Substitutions in an antibody against a RelE/ParE family toxin

The antibody Fv covered a surface of the Aeromonas hydrophila type II RelE/ParE family toxin where an N-terminal strand ran beside helices bearing hydrophobic and acidic side chains. All structures and binding outcomes here were computed, not measured.

Target sequence: MFNVSITQTAIECALDIEAFNTPKLGQDKAQALAESLLDDAEEHLSENPMRFRVCPSLASFGVVIRERIDDRRYRTLFSVDEVKGSVEVLLILHERQDIQGALTRHLLSYKLE

Starting antibody: VH: EVQLQESGAELMKPGASVKISCKATGYSFTDKRMEWIKQRPGHSLEWIGEINMDSGRPYYNEKVKGKVTFTADASSNTAYMQLSSLTSEDSAVYYCARGKYQVNYWGQGTTLTVSS VL: DIELTQSPATLSVTPGDSVSLSCRASQSVEANLHWYQQKSHESPRLLIKYAAILVSGIPSRFSGSGSGTDFTLSINSVETEDFGVYFCQQKYGSQVTFGGGTKLDIK

Backbone model:
């Protein structure tokens, strides 16, 4: 079992998704969507997170960032530390969002730590 | 609906050992962890550790290492916590709970009283 | 280990008041901070997860904010059913810790 941690940026992503969907779905359903994205990340990434592919568009930076795409077309971007047995959820984005722009700034900060 | 039923209250003497059970029934989440939490009267909650209900692998708070032993019986969906060498500081309510970070389900609590 | 300090220890209010409860971590936990309510003679109940995500079924008068080390639970227009003790909890590392609690009492 891997310890799944959610970054501040990932929570901000979830809140943005809630806000974006509230006019269409109503507050209750938009909140449930945001909650489910975080719950799904913990459920699916706590066991065998290495089964999910490395994000190809970011491989050129030399940092291994993996992605899970769900049936609702949301991408969960995460890193795995196999030595510590931990997963860090970095972003949750809808498929139409600019992944490379969002992650480039994030990756430079993450990699230097 | 998930329910967590703990064993009944215990009155124990110093130096004894006790085993508290927690049986899960109903629909369960895919999360296999069972948490154990201690609450002394008038005090906050204190995490004791967790056990993977399928593998039986325990993980303890470092402060209670050697005091506490977790076991699980996956066939009956029951977790056990054994406390050894009881002292008055072990007098507390002990909760089992599921879902460490999320919506969770809590047992009703088991009151342990250790008195001389 | 990450210590969580809650303040105030007790808060006395009249139903209808709006309140904010503070939780401070000894080091950054990013967003991995959760809030629980415990009413007299009951088990705790999860209210807020990941600092700001309201649990399904919890009234919308509850909200959470903050990140890193400083976190706030807010209750807009306190109702009589809200009296009890509120705890914050973290699991950023492998060790879980709880705050000391804030008791919300009727004035």
């Amino acid at each position: 079992m891997f310890n799944v941690s959610i970054t501040q940026t990932a929570i901000e992503c979830a809140l943005d998704i809630e806000a974006f969907n509230t006019p269409k779905l109503g507050q209750d359903k938009a909140q449930a969507l945001a909650e489910s994205l975080l719950d799904d990340a913990e459920e699916h990434l706590s066991e065998n997170p290495m089964r999910f592919r490395v994000c190809p568009s970011l491989a050129s930076f030399g940092v291994v960032i993996r992605e899970r795409i769900d049936d609702r077309r949301y991408r969960t971007l995460f890193s795995v530390d196999e030595v510590k047995g931990s997963v860090e959820v970095l972003l949750i984005l809808h498929e139409r969002q600019d992944i490379q722009g969002a992650l480039t700034r994030h990756l430079l900060s993450y990699k230097l730590e | 609906e998930v329910q967590l039923q703990e064993s009944g209250a215990e009155l124990m003497k110093p130096g004894a050992s006790v085993k508290i059970s927690c049986k899960a029934t109903g629909y369960s989440f895919t999360d296999k962890r069972m948490e154990w939490i201690k609450q002394r009267p008038g005090h906050s909650l204190e995490w004791i550790g967790e056990i993977n209900m399928d593998s039986g692998r325990p993980y303890y708070n470092e402060k209670v290492k050697g005091k506490v032993t977790f076991t699980a019986d996956a066939s009956s969906n029951t977790a056990y916590m054994q406390l050894s060498s009881l002292t008055s500081e072990d007098s507390a309510v002990y909760y089992c709970a599921r879902g460490k970070y999320q919506v969770n389900y809590w047992g009703q609590g088991t009151t342990l009283t250790v008195s001389s | 280990d990450i210590e969580l300090t809650q303040s105030p220890a007790t808060l006395s209010v009249t139903p209808g008041d709006s309140v904010s409860l503070s939780c401070r971590a000894s080091q950054s936990v990013e967003a991995n901070l959760h809030w629980y309510q415990q009413k007299s003679h009951e088990s705790p109940r999860l209210l807020i997860k990941y600092a700001a995500i309201l649990v399904s079924g919890i009234p919308s008068r509850f909200s959470g904010s903050g990140s890193g080390t400083d976190f706030t639970l807010s209750i807009n227009s306190v109702e009589t059913e809200d009296f009890g003790v509120y705890f914050c909890q973290q699991k950023y590392g492998s060790q879980v810790t709880f705050g000391g609690g804030t008791k919300l009492d009727i004035k």

Residues were numbered sequentially along each chain. At the start, light-chain Tyr50 and Ile53 lay on the target's hydrophobic patch, while light-chain Lys49 formed salt bridges with target Glu35 and Asp39.

The first candidate was heavy-chain Arg33Lys + Tyr101Asn with light-chain Ala31Leu. The arginine and tyrosine had contacted target Glu42, and the alanine target Ile11. The combination was a predicted setback for binding. No reliable complex emerged, so crowding by the larger leucine remained only one possible cause.

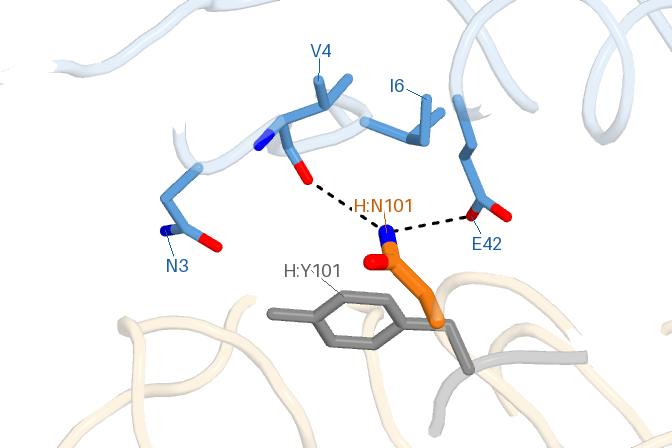
Heavy-chain Tyr101Asn near target Val4 and Glu42, with the old side chain gray, the new one orange and target residues blue. Dashes in these pictures mark polar contacts in a single prediction; some don't hold up in repeat predictions, and the text doesn't count them.

Next came heavy-chain Lys32Leu + Arg33Glu with light-chain Ile53Leu. Lys32 had no stable contact, Arg33 formed a salt bridge with target Glu42, and Ile53 rested on target Leu15, Glu35 and Leu38. Against the running best, the predicted outcome was a wash. Leu53 exchanged target Leu15 for Ala34, and the salt bridge vanished, suggesting it was dispensable.

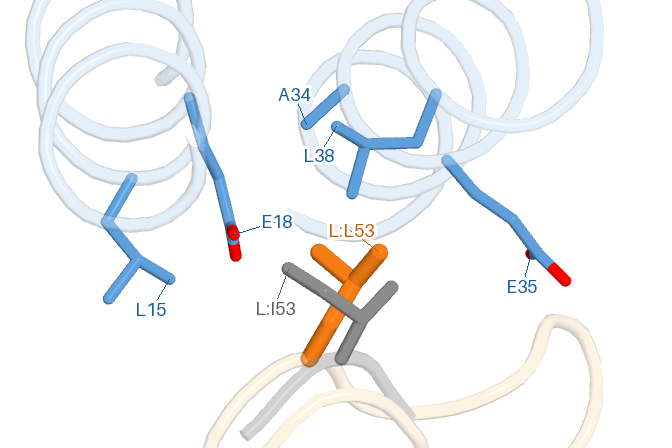
Light-chain Ile53Leu among target Leu15, Ala34, Glu35 and Leu38.

Heavy-chain Lys32Ser + Val103Leu with light-chain Tyr50Asn followed. Only the tyrosine had held steady contacts, lying against target Ile6, Ile11 and Leu38 and hydrogen bonding to Glu42. The substitutions impaired predicted binding, and the antibody could not be placed with confidence. A small, polar asparagine probably could not cover the patch as the ring had.

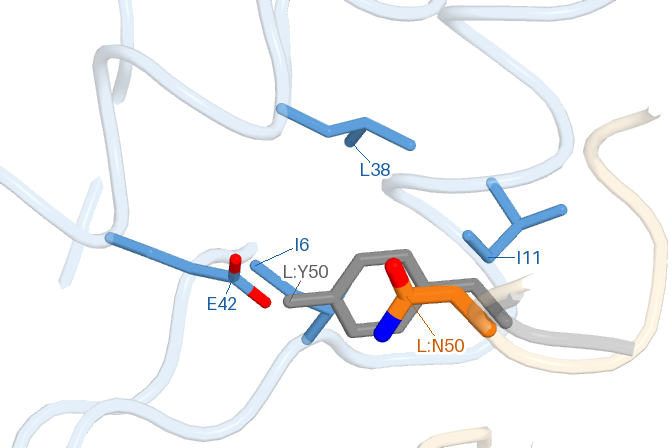
Light-chain Tyr50Asn beside target Ile6, Ile11, Leu38 and Glu42.

Heavy-chain Thr30Arg with light-chain Val55Arg + Tyr92His replaced a hydrogen bond partner of target Glu43 and two residues that only grazed the toxin. The modelled binder appeared to match the running best. Arg30 formed a salt bridge with target Glu43, but such pairs may gain little when water competes for both charges.

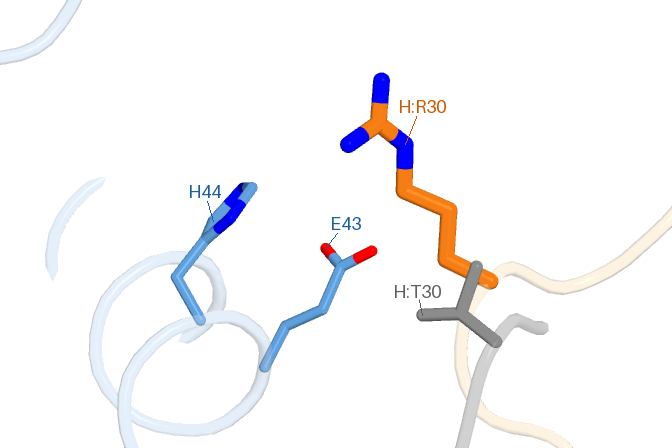
Heavy-chain Thr30Arg near target Glu43 and His44.

Heavy-chain Arg33Asn + Tyr101Asn with light-chain Ile53Met changed two partners of target Glu42 and the isoleucine on the hydrophobic patch. The computed effect on binding was about nil. Asn101 hydrogen bonded to the backbone of target Val4, and Met53 lay on target Ala34, Glu35 and Leu38. Heavy-chain Lys100 settled against Glu42, perhaps compensating for the lost contacts.

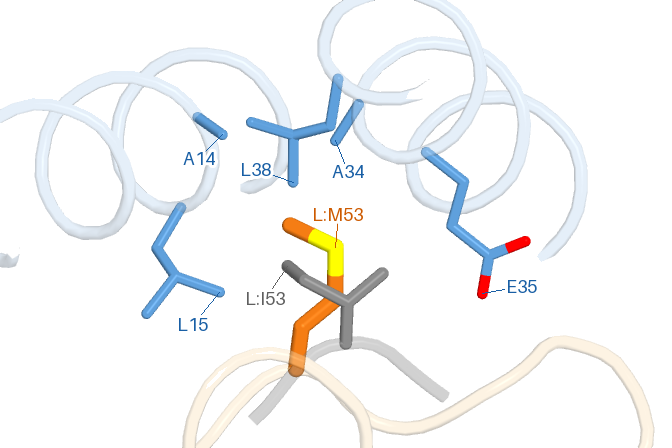
Light-chain Ile53Met among target Leu15, Ala34, Glu35 and Leu38.

Heavy-chain Tyr101Ser was then paired with light-chain Leu54Arg. The tyrosine had leaned on target Glu42, and the leucine's backbone had bonded to target Gln31. This variant won on predicted affinity and became the running best. Ser101 hydrogen bonded to Glu42 through both backbone and side chain, heavy-chain Lys100 also reached that glutamate, and Arg54 added packing against Gln31. A small hydrogen bond donor plausibly suited the carboxylate, though neither substitution was tested alone.

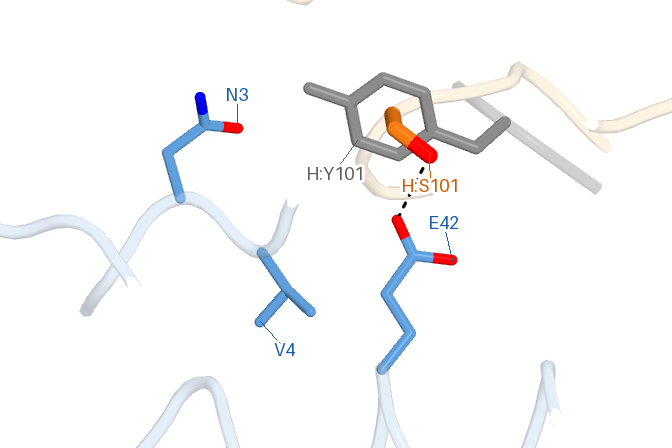
Heavy-chain Tyr101Ser near target Asn3, Val4 and Glu42.

Heavy-chain Arg33Phe with light-chain Lys91Ile replaced residues that now only brushed target Met1 and Asn3, respectively. The pair was a large setback for predicted binding. Phe33 pressed against Met1, while heavy-chain Lys100 lost target Glu42. The ring may have drawn the heavy chain away from a more useful contact.

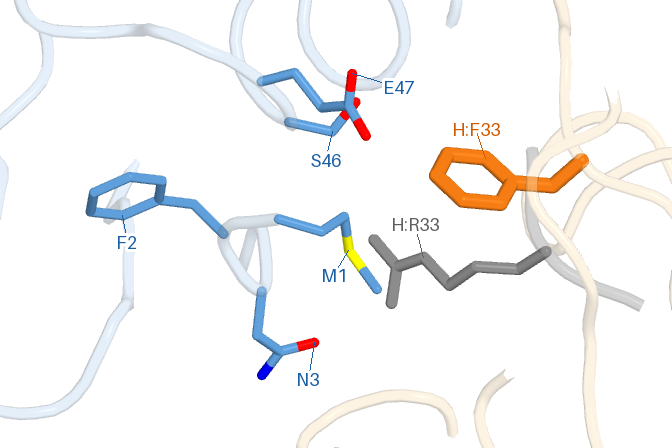
Heavy-chain Arg33Phe near target Met1, Phe2 and Asn3.

Heavy-chain Arg33Trp + Lys100Tyr + Ser101His altered the same arginine and two residues holding target Glu42. The computed outcome was a loss. Trp33 and Tyr100 both reached target Met1, and Tyr100 also met Glu42 and Ser46, but His101 lacked the serine's hydrogen bonds. Added aromatic packing apparently did not repay the contacts lost there and elsewhere.

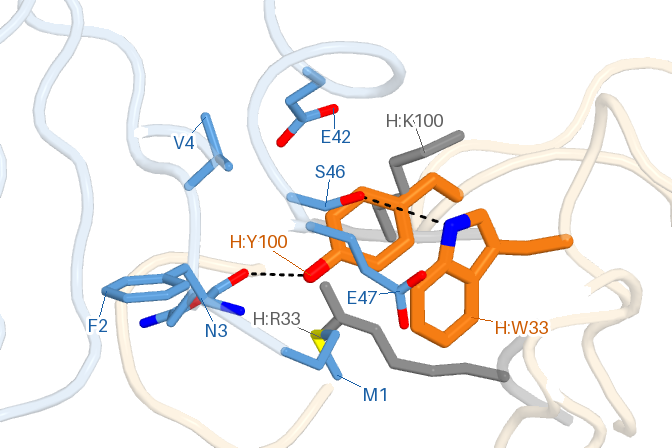
Heavy-chain Lys100Tyr + Arg33Trp near target Met1, Glu42 and Ser46.

Light-chain Glu30Ile + Arg54Tyr + Val55Thr came next. Glu30 had bonded to the backbone of target Gln8 and paired with target Lys111, despite lying near the like charge of Glu88. Arg54 had held target Gln31, which Val55 skimmed. The substitutions weakened modelled binding. Ile30 lay on target Thr7 and Gln8 without polar bonds, and Tyr54 lost the backbone bond to Gln31; either loss could have mattered.

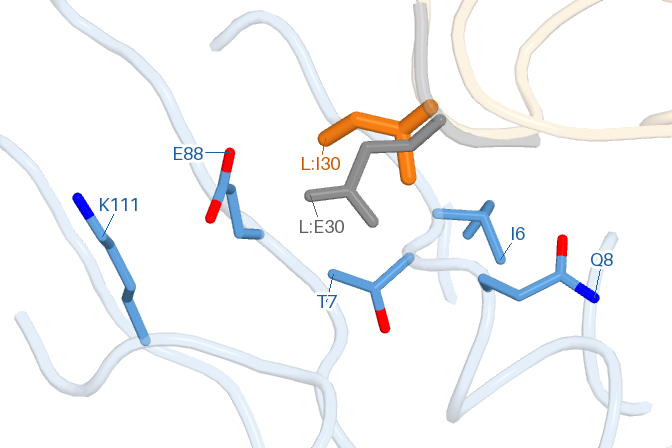
Light-chain Glu30Ile near target Thr7, Gln8, Glu88 and Lys111.

Heavy-chain Pro58Thr with light-chain Arg54Leu + Tyr92Arg replaced a proline without stable contacts and the residues against target Gln31 and Ser5. The modelled binder appeared to underperform the running best. Leu54 kept the Gln31 contacts, whereas Arg92 left Ser5, making that change the likelier cause.

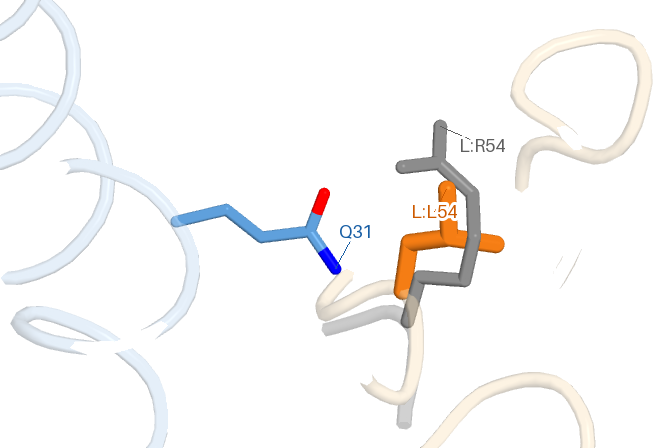
Light-chain Arg54Leu beside target Gln31.

Light-chain Arg54Ser + Gly93Asn changed the partner of target Gln31 and a glycine at the fringe of target Asn3. The predicted effect on binding was neutral. Ser54 preserved both the packing and the backbone hydrogen bond, suggesting that this position did not need a positive charge.

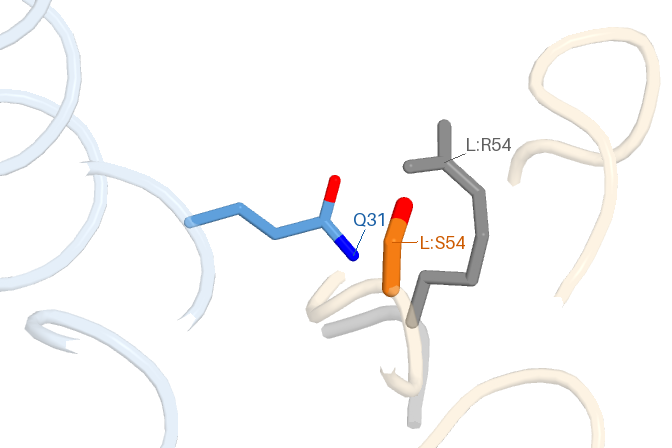
Light-chain Arg54Ser beside target Gln31.

Another candidate joined heavy-chain Lys100Arg + Gln102His with light-chain Ala51Leu. Lys100 had rested on target Glu42, Gln102 had grazed target Asp39 and Glu42, and Ala51 had no steady partner. It won on predicted affinity by a wide margin and became the running best. Arg100 spanned target Glu42 and Glu43, while His102 and Leu51 made only glancing contact. Light-chain Ala31 gained a backbone-to-backbone hydrogen bond with target Ile6, and light-chain Tyr92 bonded to target Glu88, although heavy-chain Ser101 lost its side-chain bond. Arginine's broad cationic group probably suited the adjacent acids, but the credit belonged to the set.

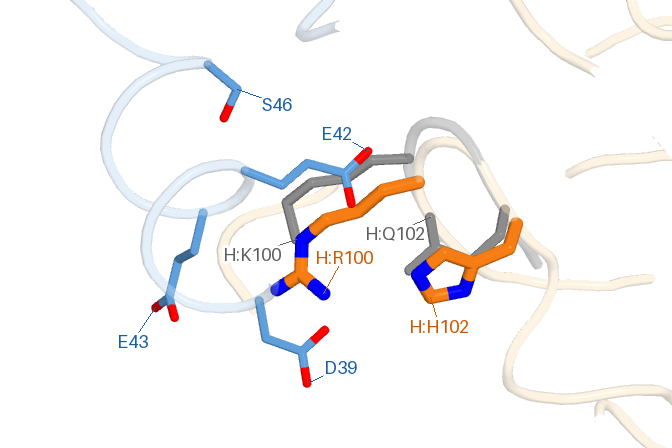
Heavy-chain Lys100Arg + Gln102His near target Asp39, Glu42 and Glu43.

Heavy-chain Arg33Asn with light-chain Ile53Lys replaced a now disengaged arginine and the isoleucine on target Leu15, Glu35 and Leu38. This was a severe setback for computed binding. Lys53 gained a salt bridge with target Glu18 but gave up Leu15. Since leucine and methionine had also given up Leu15 without evident harm, placing a charge on the hydrophobic patch was the likelier cost.

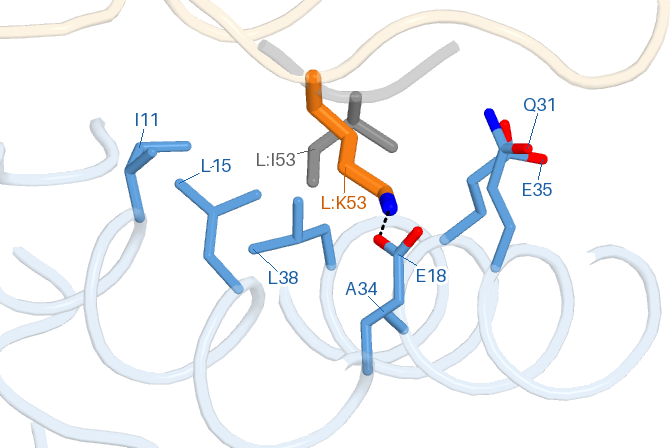
Light-chain Ile53Lys among target Leu15, Glu18, Glu35 and Leu38.

Heavy-chain Thr30Met came with light-chain Ser56Tyr + Lys91Leu. Ser56 had hydrogen bonded to target Glu35, while the other two scarcely met the toxin. The predicted outcome was a wash. Tyr56 bonded to Glu35 through its backbone, and heavy-chain Ser101 regained its side-chain bond to target Glu42, so little seemed to have been sacrificed.

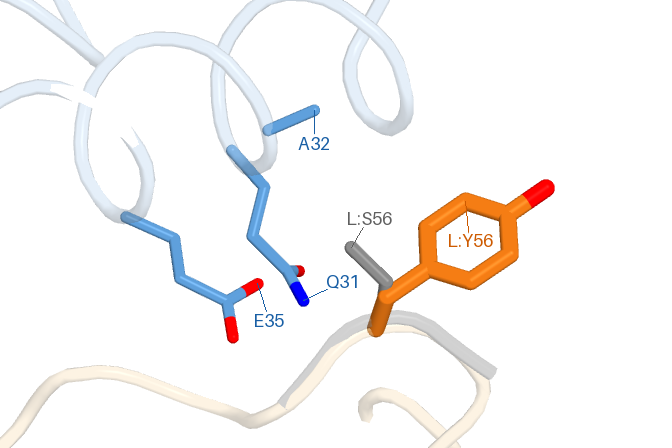
Light-chain Ser56Tyr near target Gln31, Ala32 and Glu35.

In heavy-chain Ser55Asn + Gly99Met with light-chain Ser94Thr, only the last position had even brushed the target, at Asn3. The substitutions improved predicted binding, and this candidate became the running best. The new residues added no steady contacts, so the interface did not explain the gain.

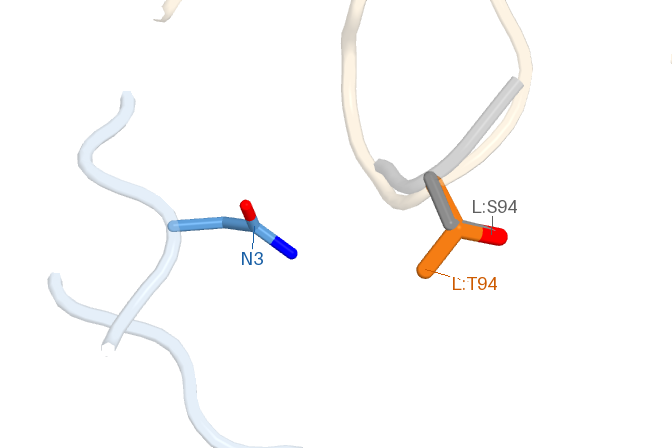
Light-chain Ser94Thr near target Asn3.

Heavy-chain Asp31Ser was combined with light-chain Tyr50Asp + Thr94Asp. Asp31 had lain on target Met1, Tyr50 on target Ile6, Ile11, Leu38 and Glu42, and Thr94 near target Asn3. The modelled binder fell far short of the running best. Asp94 bonded to Asn3, but Asp50 lost the ring's packing and put a negative charge beside Glu42, probably a double penalty.

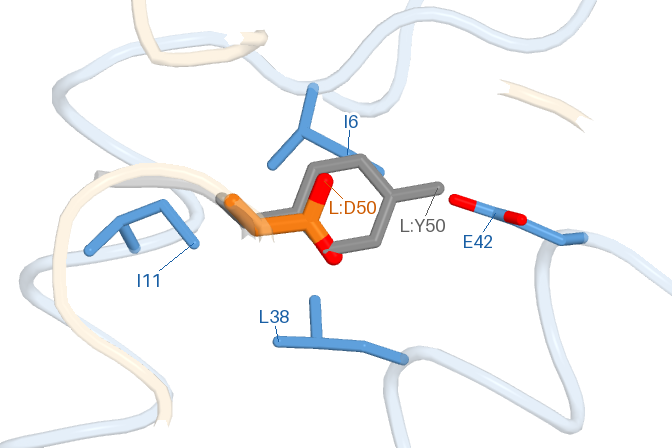
Light-chain Tyr50Asp beside target Ile6, Ile11, Leu38 and Glu42.

Light-chain Asn32Ser + Lys91Tyr + Tyr92Phe altered residues facing the target's strands. Asn32 had bonded to the backbone of target Ile6, Lys91 had grazed target Asn3, and Tyr92 had contacted target Ser5 and Glu88. The computed effect on binding was strongly unfavorable. None of the replacements held a stable contact. Serine was probably too short to reach the strand, and phenylalanine lacked the hydroxyl for Glu88.

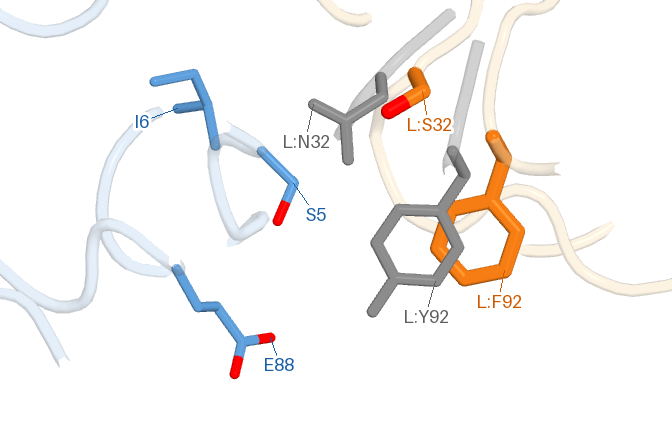
Light-chain Asn32Ser + Tyr92Phe near target Ser5, Ile6 and Glu88.

The best design overall carried heavy-chain Ser55Asn + Gly99Met + Lys100Arg + Tyr101Ser + Gln102His and light-chain Ala51Leu + Leu54Arg + Ser94Thr. Its interface was modelled with confidence, and its predicted binding was far better than that of the starting antibody.

Final antibody: VH: EVQLQESGAELMKPGASVKISCKATGYSFTDKRMEWIKQRPGHSLEWIGEINMDNGRPYYNEKVKGKVTFTADASSNTAYMQLSSLTSEDSAVYYCARMRSHVNYWGQGTTLTVSS VL: DIELTQSPATLSVTPGDSVSLSCRASQSVEANLHWYQQKSHESPRLLIKYLAIRVSGIPSRFSGSGSGTDFTLSINSVETEDFGVYFCQQKYGTQVTFGGGTKLDIK

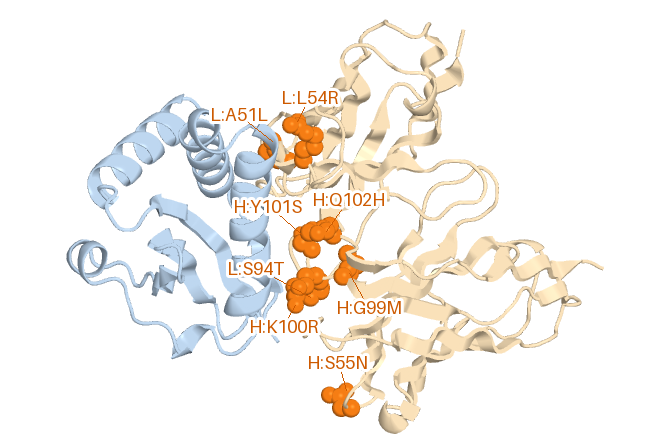
The whole final complex, with the target pale blue, the antibody pale orange and side chains that differ from the start as orange spheres.

The predictions favored a binder that covered the target's hydrophobic patch with tyrosine at light-chain 50 and a nonpolar side chain at light-chain 53. Along the acidic helix, the preferred design kept light-chain Lys49 and faced target Glu42 and Glu43 with arginine at heavy-chain 100, beside a small hydrogen bond donor at 101. At the strands, the predictions favored keeping light-chain Glu30, a small Ala31, and the hydrogen bonding side chains of Asn32 and Tyr92. Light-chain 54 and 56 bonded through their backbones and allowed some variety. Although substitutions always came in groups, the predictions argued against charges on the hydrophobic patch, an acid at light-chain 50 beside target Glu42, aromatic bulk at heavy-chain 33, and trading established hydrogen bonds for extra packing.